# Editing a nanobody against a DUF302 protein

A phenylalanine on one strand of the target lies against several binder side chains at once, with a tyrosine and an arginine nearby. The target is a DUF302 domain-containing protein from Hyphomicrobiales, possibly a single domain of it, and the binder is a nanobody. Every structure and binding outcome here comes from computation, and none has been measured.

Target sequence: MRFALFTRTLPANVRVYINPAHVVAVDTFANYTRIHTLAAAQDSIGPMHTIGVVEGIDQVISALQHAATG

Starting nanobody: EVQLVESGGGVVQPGGSLRLSCAASGSDFSLFALAWYRQAPGKQRELVALIARDGSTDSADSVKGRFTISRVNAKDTVYLQMNSLRPEDTALYYCYMEGEEYYRLVPYWGQGTLVTVSS

Predicted complex (target, then binder):
């Protein structure tokens, strides 16, 4: 599988699959991890699609790296 | 329509205190993380303090012990209590809410309130 699975902060407890090839950056905000992805087309908010997930930043990075190699 | 309005900025002497307020309309604050950012002339905007949905807080090292963020969800209001102010705290202070639309995080910014610390 080339996707990593995480749990969204909003809506709460909703699963999301992230393609590691589309991840631009990962950082923390408040008590959650943000996964910044680049969309192919811009909308009214912009080209960046940011997903908030409950997993910690080290877990997120590890999962994205694993999905990228596997 | 979500709108954030800051207030409480002004001119204060070094060592003084100010309390910034940010009120929201069009959104339920209790669902979102909130923060204060600041931007001094010629510098990049920087995070000052944040408060998570569960009430846990964090702040920049430069303001730890001096600034306290808090929220009152029933009023849709976030506060920044600034004590022991220094000239380097002079900046435009912005309220920030990290909201959600269409399953993605969406930033909302206030217009800013100016804080000037001068002797």
């Amino acid at each position: 599988m080339r996707f990593a699975l995480f749990t969204r902060t909003l809506p709460a407890n909703v699963r999301v699959y992230i393609n590691p090839a589309h991840v631009v950056a990962v950082d923390t905000f408040a008590n959650y991890t943000r996964i910044h992805t680049l969309a192919a087309a811009q909308d009214s908010i912009g080209p960046m699609h940011t997903i908030g997930v409950v997993e910690g930043i080290d877990q997120v990075i590890s999962a994205l790296q694993h999905a990228a190699t596997g | 329509e979500v709108q954030l309005v800051e207030s409480g900025g002004g001119v204060v002497q070094p060592g003084g205190s100010l309390r910034l307020s940010c009120a929201a309309s069009g959104s339920d604050f209790s669902l979102f993380a909130l923060a204060w950012y600041r931007q001094a002339p010629g510098k990049q905007r920087e995070l000052v303090a944040l408060i998570a949905r569960d009430g846990s807080t964090d702040s920049a090292d430069s303001v730890k012990g001096r600034f306290t963020i808090s929220r009152v969800n029933a009023k849709d209001t976030v506060y920044l209590q600034m004590n022991s102010l220094r000239p380097e705290d002079t900046a435009l202070y912005y309220c920030y809410m990290e909201g959600e639309e269409y399953y993605r995080l969406v930033p909302y910014w206030g217009q800013g309130t100016l804080v000037t610390v001068s002797s």

Residues are numbered sequentially along each chain, not by an antibody scheme. Each candidate edits the parent sequence, meaning the best design so far, and is compared with it.

## 1. Position 32

After editing phenylalanine 32 to tryptophan, how well does the nanobody bind?

Prediction: Probably less well than before. In CDR1, Phe32 rests against Leu10 on a target loop. With tryptophan, the complex cannot be modelled reliably, so the larger ring may not fit there.

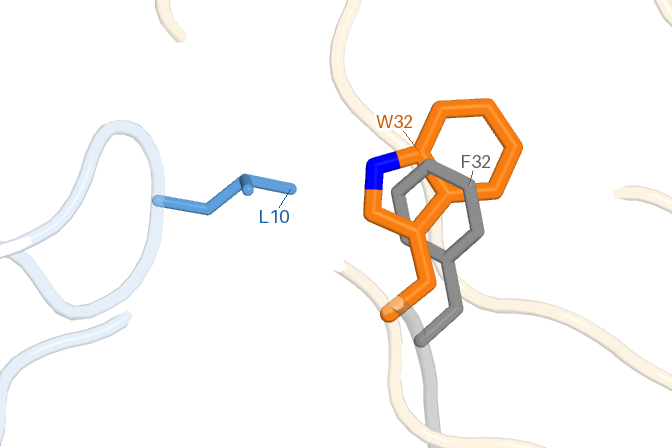
Phenylalanine 32 to tryptophan beside target Leu10, with the old side chain gray, the new one orange and target residues blue. Throughout, dashed lines are the polar contacts of just the one model drawn; the text counts only contacts that most of the models share.

## 2. Positions 31 and 104

Where does the candidate with leucine 31 to tryptophan and arginine 104 to tryptophan land relative to the parent sequence?

Prediction: Below it. Leu31 in CDR1 only grazes target Leu10. Arg104 in CDR3 forms a salt bridge with target Asp43, lies against Ile45 and His49, and hydrogen-bonds to His49. The candidate has no dependable pose, and either bulky ring could be responsible.

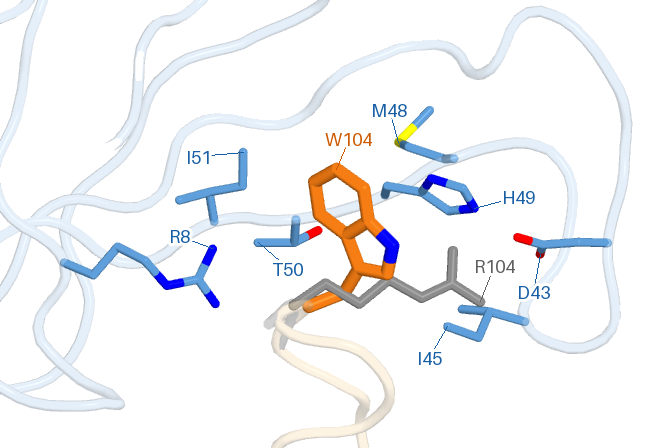
Arginine 104 to tryptophan near target Asp43, Ile45 and His49.

## 3. Positions 53 and 56

Does binding rise after editing arginine 53 to leucine and serine 56 to glycine?

Prediction: No, it falls. In CDR2, Arg53 brushes target Thr9, Leu10 and Tyr32, and Ser56 brushes Asn31. Leu53 settles against Leu10 and Tyr32, while Gly56 makes no lasting contact.

Elsewhere, binder Tyr37 reaches target Phe29 and binder Tyr96 hydrogen-bonds to Arg34. However, binder Phe32 leaves Leu10, and binder Tyr103 stops resting on Arg8 and Pro11. These losses may outweigh the gains.

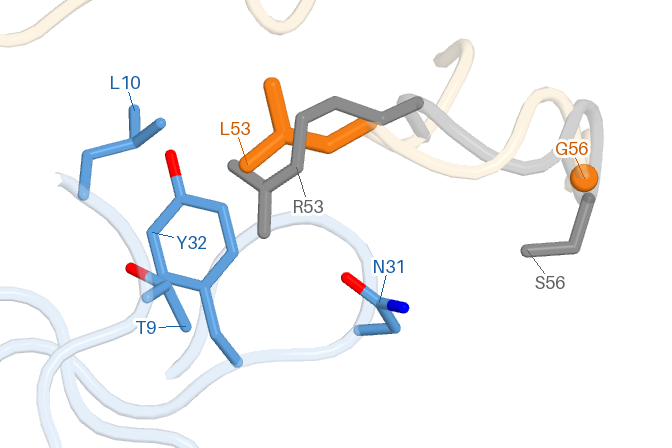
Arginine 53 to leucine and serine 56 to glycine near target Thr9, Leu10, Asn31 and Tyr32.

## 4. Positions 31 and 104

Would leucine 31 to alanine with arginine 104 to aspartate tighten or loosen the grip on the target?

Prediction: Loosen it. The edits shorten a side chain near target Leu10 and reverse the charge that pairs with target Asp43. Repulsion between aspartates is plausible, but the pose is uncertain and neither edit is isolated.

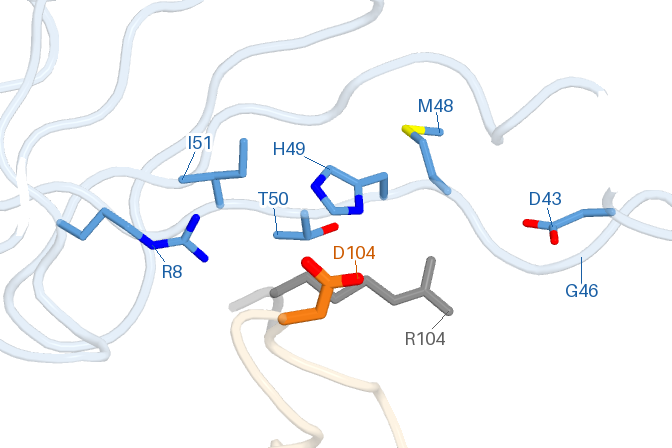
Arginine 104 to aspartate near target Asp43, His49 and Thr50.

## 5. Positions 54 and 98

After editing aspartate 54 to tyrosine and glutamate 98 to phenylalanine, how well does the nanobody bind?

Prediction: Probably far less well. Asp54 in CDR2 hydrogen-bonds to target Asn31. Glu98 in CDR3 lies against target Phe29 and Tyr32, hydrogen-bonds to that tyrosine and forms a salt bridge with Arg34. No reliable pose emerges, perhaps because the rings cannot replace the acids' polar contacts.

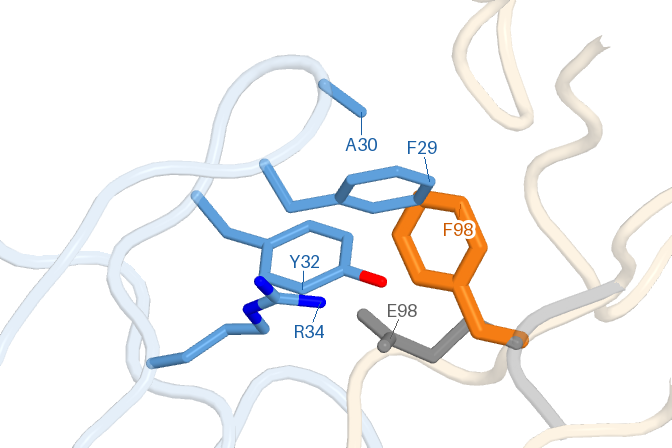
Glutamate 98 to phenylalanine, overlaid on the parent's pose, near target Phe29, Tyr32 and Arg34.

## 6. Positions 50 and 52

Where does the candidate with leucine 50 to isoleucine and alanine 52 to tryptophan land?

Prediction: Far below the parent sequence. In CDR2, Leu50 contacts target Phe29 and Ala30, while Ala52 skims Ala30 and Asn31. The candidate cannot be placed with confidence. Crowding by tryptophan is a reasonable guess, though isoleucine's different branching could contribute.

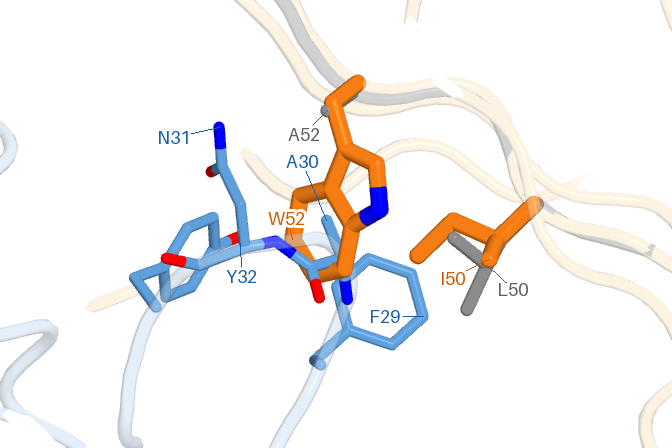
Leucine 50 to isoleucine and alanine 52 to tryptophan, overlaid on the parent's pose, near target Phe29, Ala30 and Asn31.

## 7. Position 53

Does binding rise after editing arginine 53 to tyrosine?

Prediction: No, it falls. Arg53 makes only light contact with target Thr9, Leu10 and Tyr32, yet replacing it leaves the pose unresolved. A rigid ring may be harder to accommodate than a flexible chain.

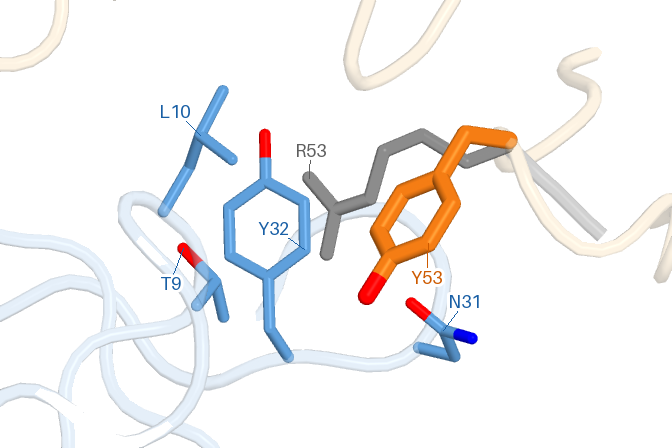
Arginine 53 to tyrosine near target Thr9, Leu10 and Tyr32.

## 8. Positions 96 and 98

Would tyrosine 96 to histidine with glutamate 98 to alanine tighten or loosen the grip?

Prediction: Loosen it greatly. Both original CDR3 residues touch target Phe29, and alanine cannot reproduce Glu98's bonds to target Tyr32 and Arg34. The pose becomes uncertain, and either edit may be to blame.

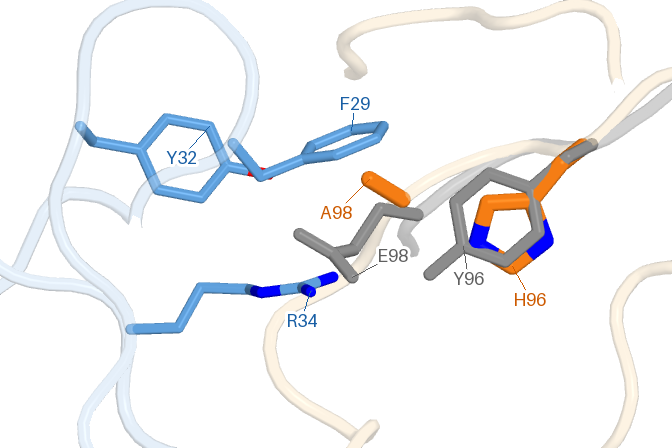
Tyrosine 96 to histidine and glutamate 98 to alanine, overlaid on the parent's pose, near target Phe29, Tyr32 and Arg34.

## 9. Positions 56 and 98

After editing serine 56 to glycine and glutamate 98 to tyrosine, how well does the nanobody bind?

Prediction: Probably much less well, with no trustworthy pose. Ser56 has little contact to lose, whereas tyrosine lacks the charge that pairs Glu98 with target Arg34. Every replacement of Glu98 accompanies a large predicted drop, which suggests it matters, although none is tested alone.

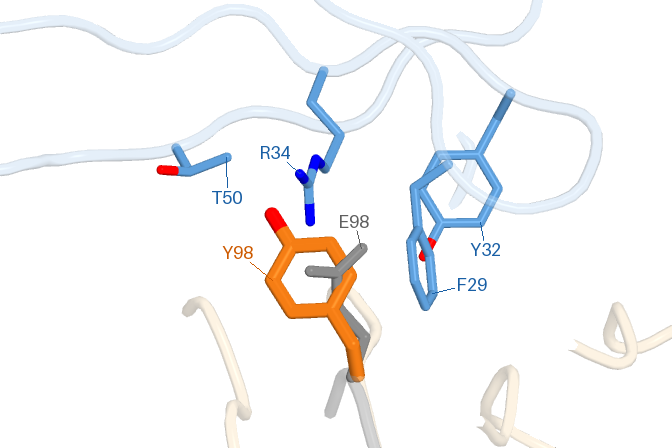
Glutamate 98 to tyrosine, overlaid on the parent's pose, near target Phe29, Tyr32 and Arg34.

## 10. Position 32

Where does the phenylalanine 32 to leucine candidate land?

Prediction: On par with the parent sequence, which is kept. Leu32 retains the contact with target Leu10 and adds Thr9 and Tyr32. Binder Arg53 also settles against Leu10, and binder Glu100 forms a salt bridge with target Arg8. The extra contacts bring no predicted gain, but the position apparently accepts a hydrophobic side chain smaller than tryptophan.

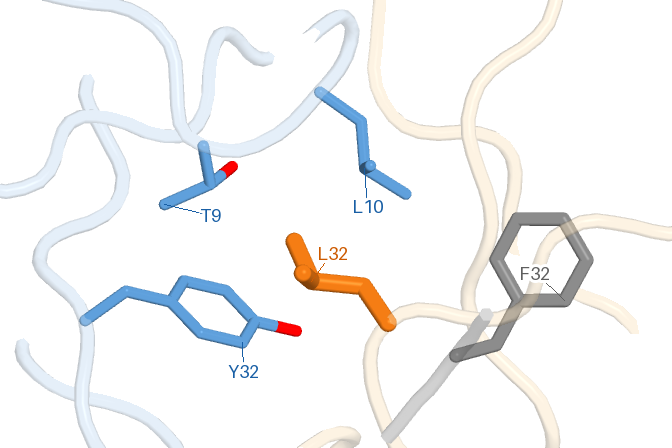
Phenylalanine 32 to leucine near target Thr9, Leu10 and Tyr32.

## 11. Position 33

Does binding rise after editing alanine 33 to methionine?

Prediction: No, it falls sharply. Ala33 in CDR1 sets its methyl group against target Phe29 and Tyr32. Methionine yields no dependable pose, probably because these rings leave little room for a longer chain.

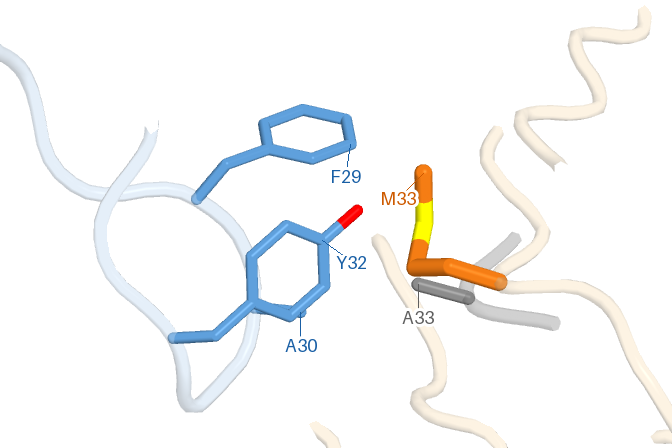
Alanine 33 to methionine near target Phe29, Ala30 and Tyr32.

## 12. Position 105

Would leucine 105 to valine tighten or loosen the grip?

Prediction: Loosen it. Leu105 in CDR3 nestles against target strand residues Arg34, Thr50, Ile51 and Gly52, and its backbone hydrogen-bonds to that of Thr50. Valine leaves the pose uncertain. Shorter and branched closer to the backbone, it may fill this space poorly.

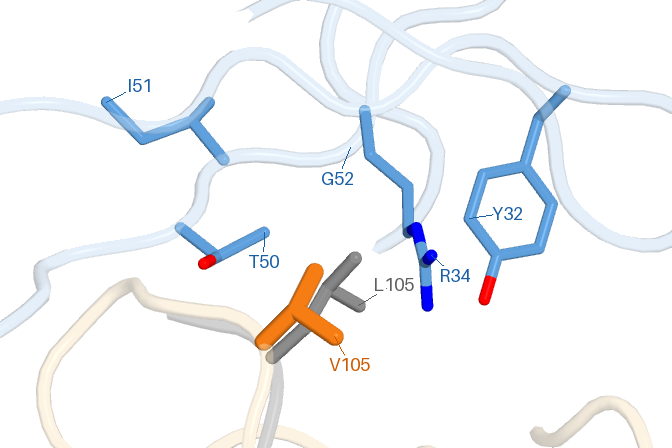
Leucine 105 to valine near target Arg34, Thr50, Ile51 and Gly52.

## 13. Position 53

After editing arginine 53 to lysine, how well does the nanobody bind?

Prediction: Probably about as well as before, so the parent sequence stays. Lys53 trades light contacts with target Thr9, Leu10 and Tyr32 for a glancing one with Ala12. Those contacts seem to contribute little.

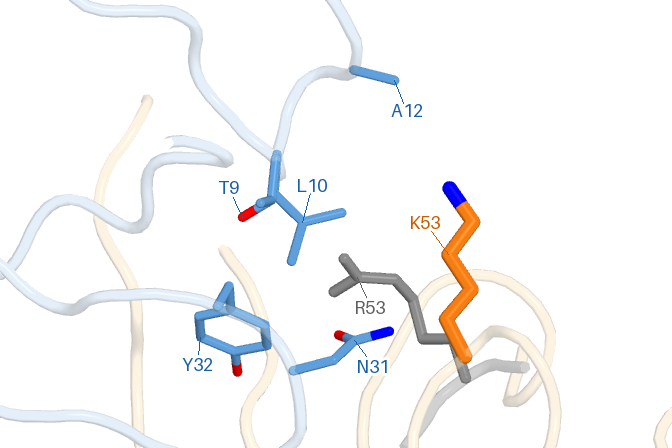
Arginine 53 to lysine near target Thr9, Leu10, Ala12 and Tyr32.

## 14. Position 50

Where does the leucine 50 to aspartate candidate land?

Prediction: Above the parent sequence, which it now replaces. Asp50 still touches target Phe29 but gives up leucine's contact with Ala30. No new hydrogen bond or salt bridge appears, so the contacts do not explain the gain.

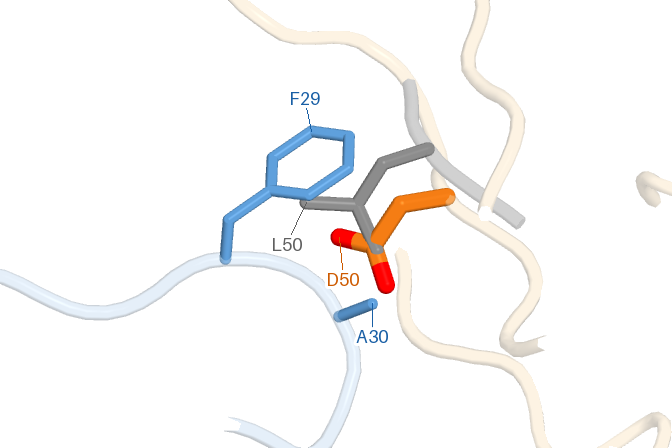
Leucine 50 to aspartate near target Phe29 and Ala30.

## 15. Position 104

Does binding rise after editing arginine 104 to isoleucine?

Prediction: Yes, it rises, and the edit is carried forward with Asp50. In the parent, Arg104 pairs with target Asp43 and hydrogen-bonds to His49 and the backbones of Gly46 and Met48. Ile104 loses these bonds but keeps the contact with Ile45 and His49.

Polar bonds must repay the cost of shedding water, so a compact hydrophobic side chain may suit this spot better. That would also fit the predicted losses in candidates carrying bulky tryptophan or charged aspartate here.

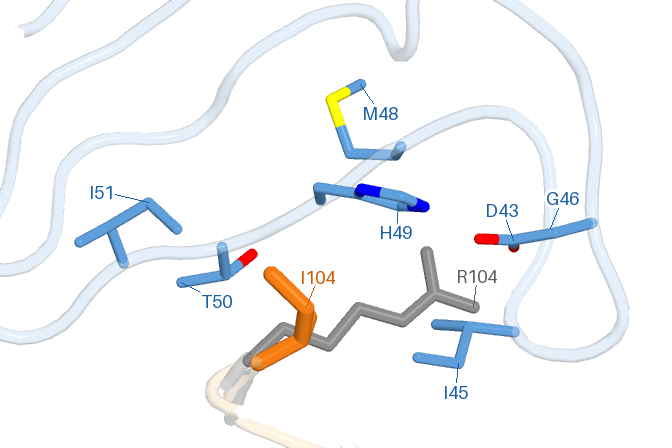
Arginine 104 to isoleucine near target Asp43, Ile45 and His49.

## 16. Position 52

Would alanine 52 to serine tighten or loosen the grip?

Prediction: Loosen it. Ala52 now rests against target Asn31, and Ser52 touches both Asn31 and Ala30. Its hydroxyl gains no hydrogen bond to the target, so it may be crowded or buried without a partner.

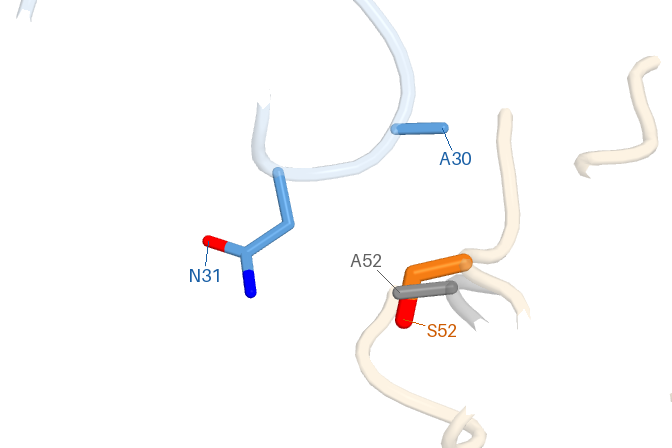
Alanine 52 to serine near target Ala30 and Asn31.

## 17. Positions 31 and 53

After editing leucine 31 to valine and arginine 53 to asparagine, how well does the nanobody bind?

Prediction: Probably better than before, and both edits join the parent sequence. Val31 sits against target Leu10, which Leu31 only grazes. Asn53 gives up the hydrogen bond that Arg53 makes in this parent to the backbone of target Thr9, and just brushes Asn31. Binder Leu105 also gains contact with target Leu10 and loses Tyr32. Closer packing around Leu10 may explain the gain, but neither edit can take the credit alone.

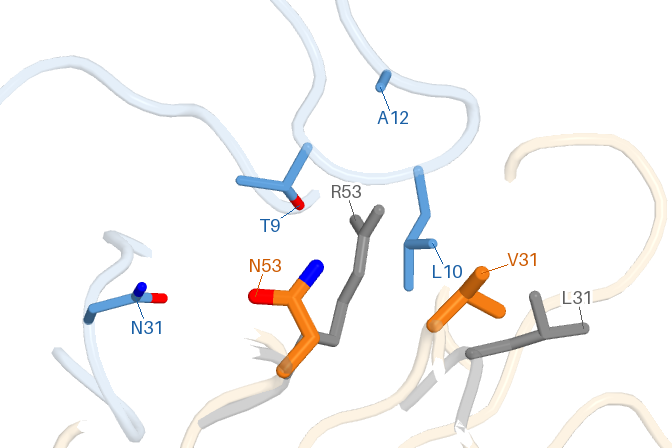
Leucine 31 to valine and arginine 53 to asparagine near target Thr9, Leu10 and Asn31.

## 18. Position 105

Where does the leucine 105 to phenylalanine candidate land?

Prediction: Far below the parent sequence. Phe105 keeps the backbone bond to target Thr50 and the contacts with Leu10, Thr50, Ile51 and Gly52, but swaps Arg34 for Tyr32. That small change does not fully explain the drop. Since valine also fares worse, the site seems to prefer leucine's size and shape.

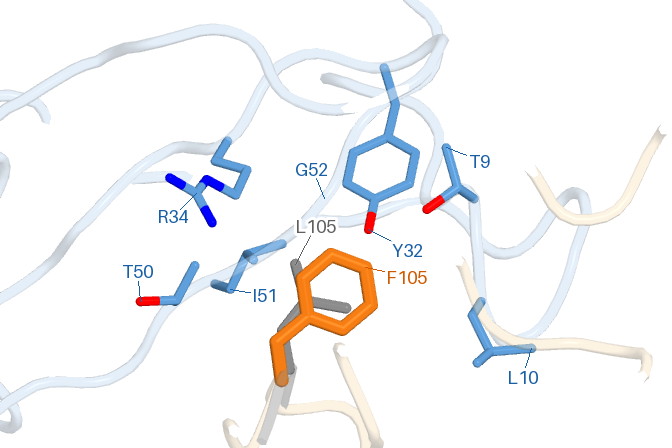
Leucine 105 to phenylalanine near target Leu10, Tyr32, Arg34 and Thr50.

## 19. Positions 52 and 105

Does binding rise after editing alanine 52 to glutamate and leucine 105 to glycine?

Prediction: No, it falls steeply, and no reliable pose is found. Glutamate puts a long, charged chain where alanine meets target Asn31, and glycine removes the side chain that lies against the target's strands. Either could be costly, given the other edits at these positions.

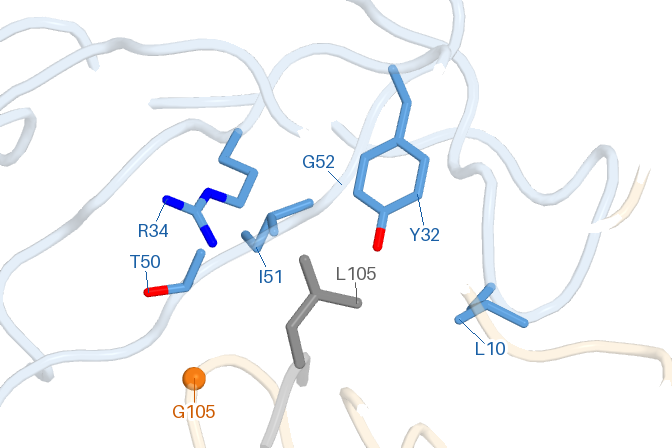
Leucine 105 to glycine, overlaid on the parent's pose, near target Leu10, Arg34, Thr50 and Ile51.

## The resulting design

Candidate 17 is the best overall, carrying Val31, Asp50, Asn53 and Ile104. It is predicted to bind far better than the starting nanobody, with moderate confidence in the modelled interface.

Final nanobody: EVQLVESGGGVVQPGGSLRLSCAASGSDFSVFALAWYRQAPGKQRELVADIANDGSTDSADSVKGRFTISRVNAKDTVYLQMNSLRPEDTALYYCYMEGEEYYILVPYWGQGTLVTVSS

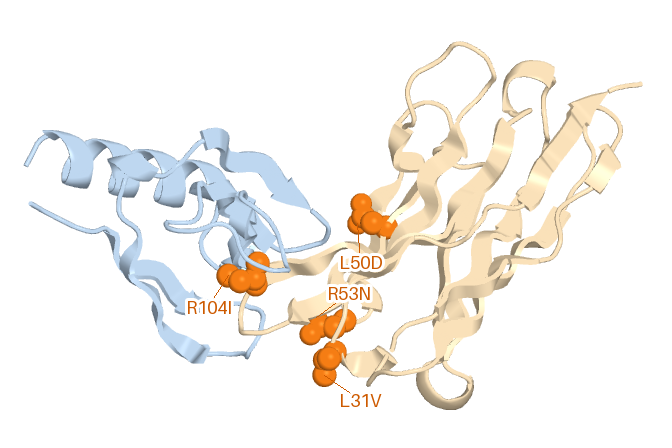
The final complex, with the target pale blue, the binder pale orange and side chains that differ from the start as orange spheres.

## What this target wants

Around target Phe29, Tyr32 and Arg34, the predictions favor keeping the binder's small Ala33 and acidic Glu98, with Ala35 and Tyr96 also meeting Phe29. They favor aspartate over leucine at binder position 50, for unclear reasons. Beside target Asn31, the preferred design keeps a small Ala52 and a hydrogen-bonding Asp54.

Elsewhere, the predictions favor hydrophobic side chains of moderate size. Binder Leu105 fits the strand surface at target Thr50 to Gly52, and binder Ile104 suits Ile45 and His49. Target Leu10 is met by binder Val31, introduced together with Asn53, and by phenylalanine or leucine at binder position 32.

The predictions argue against larger side chains at binder positions 33 and 52, tryptophan at 32, tyrosine at 53, removing the acid at 98, and shrinking or enlarging Leu105. On this target, added contacts alone do not reliably improve predicted binding.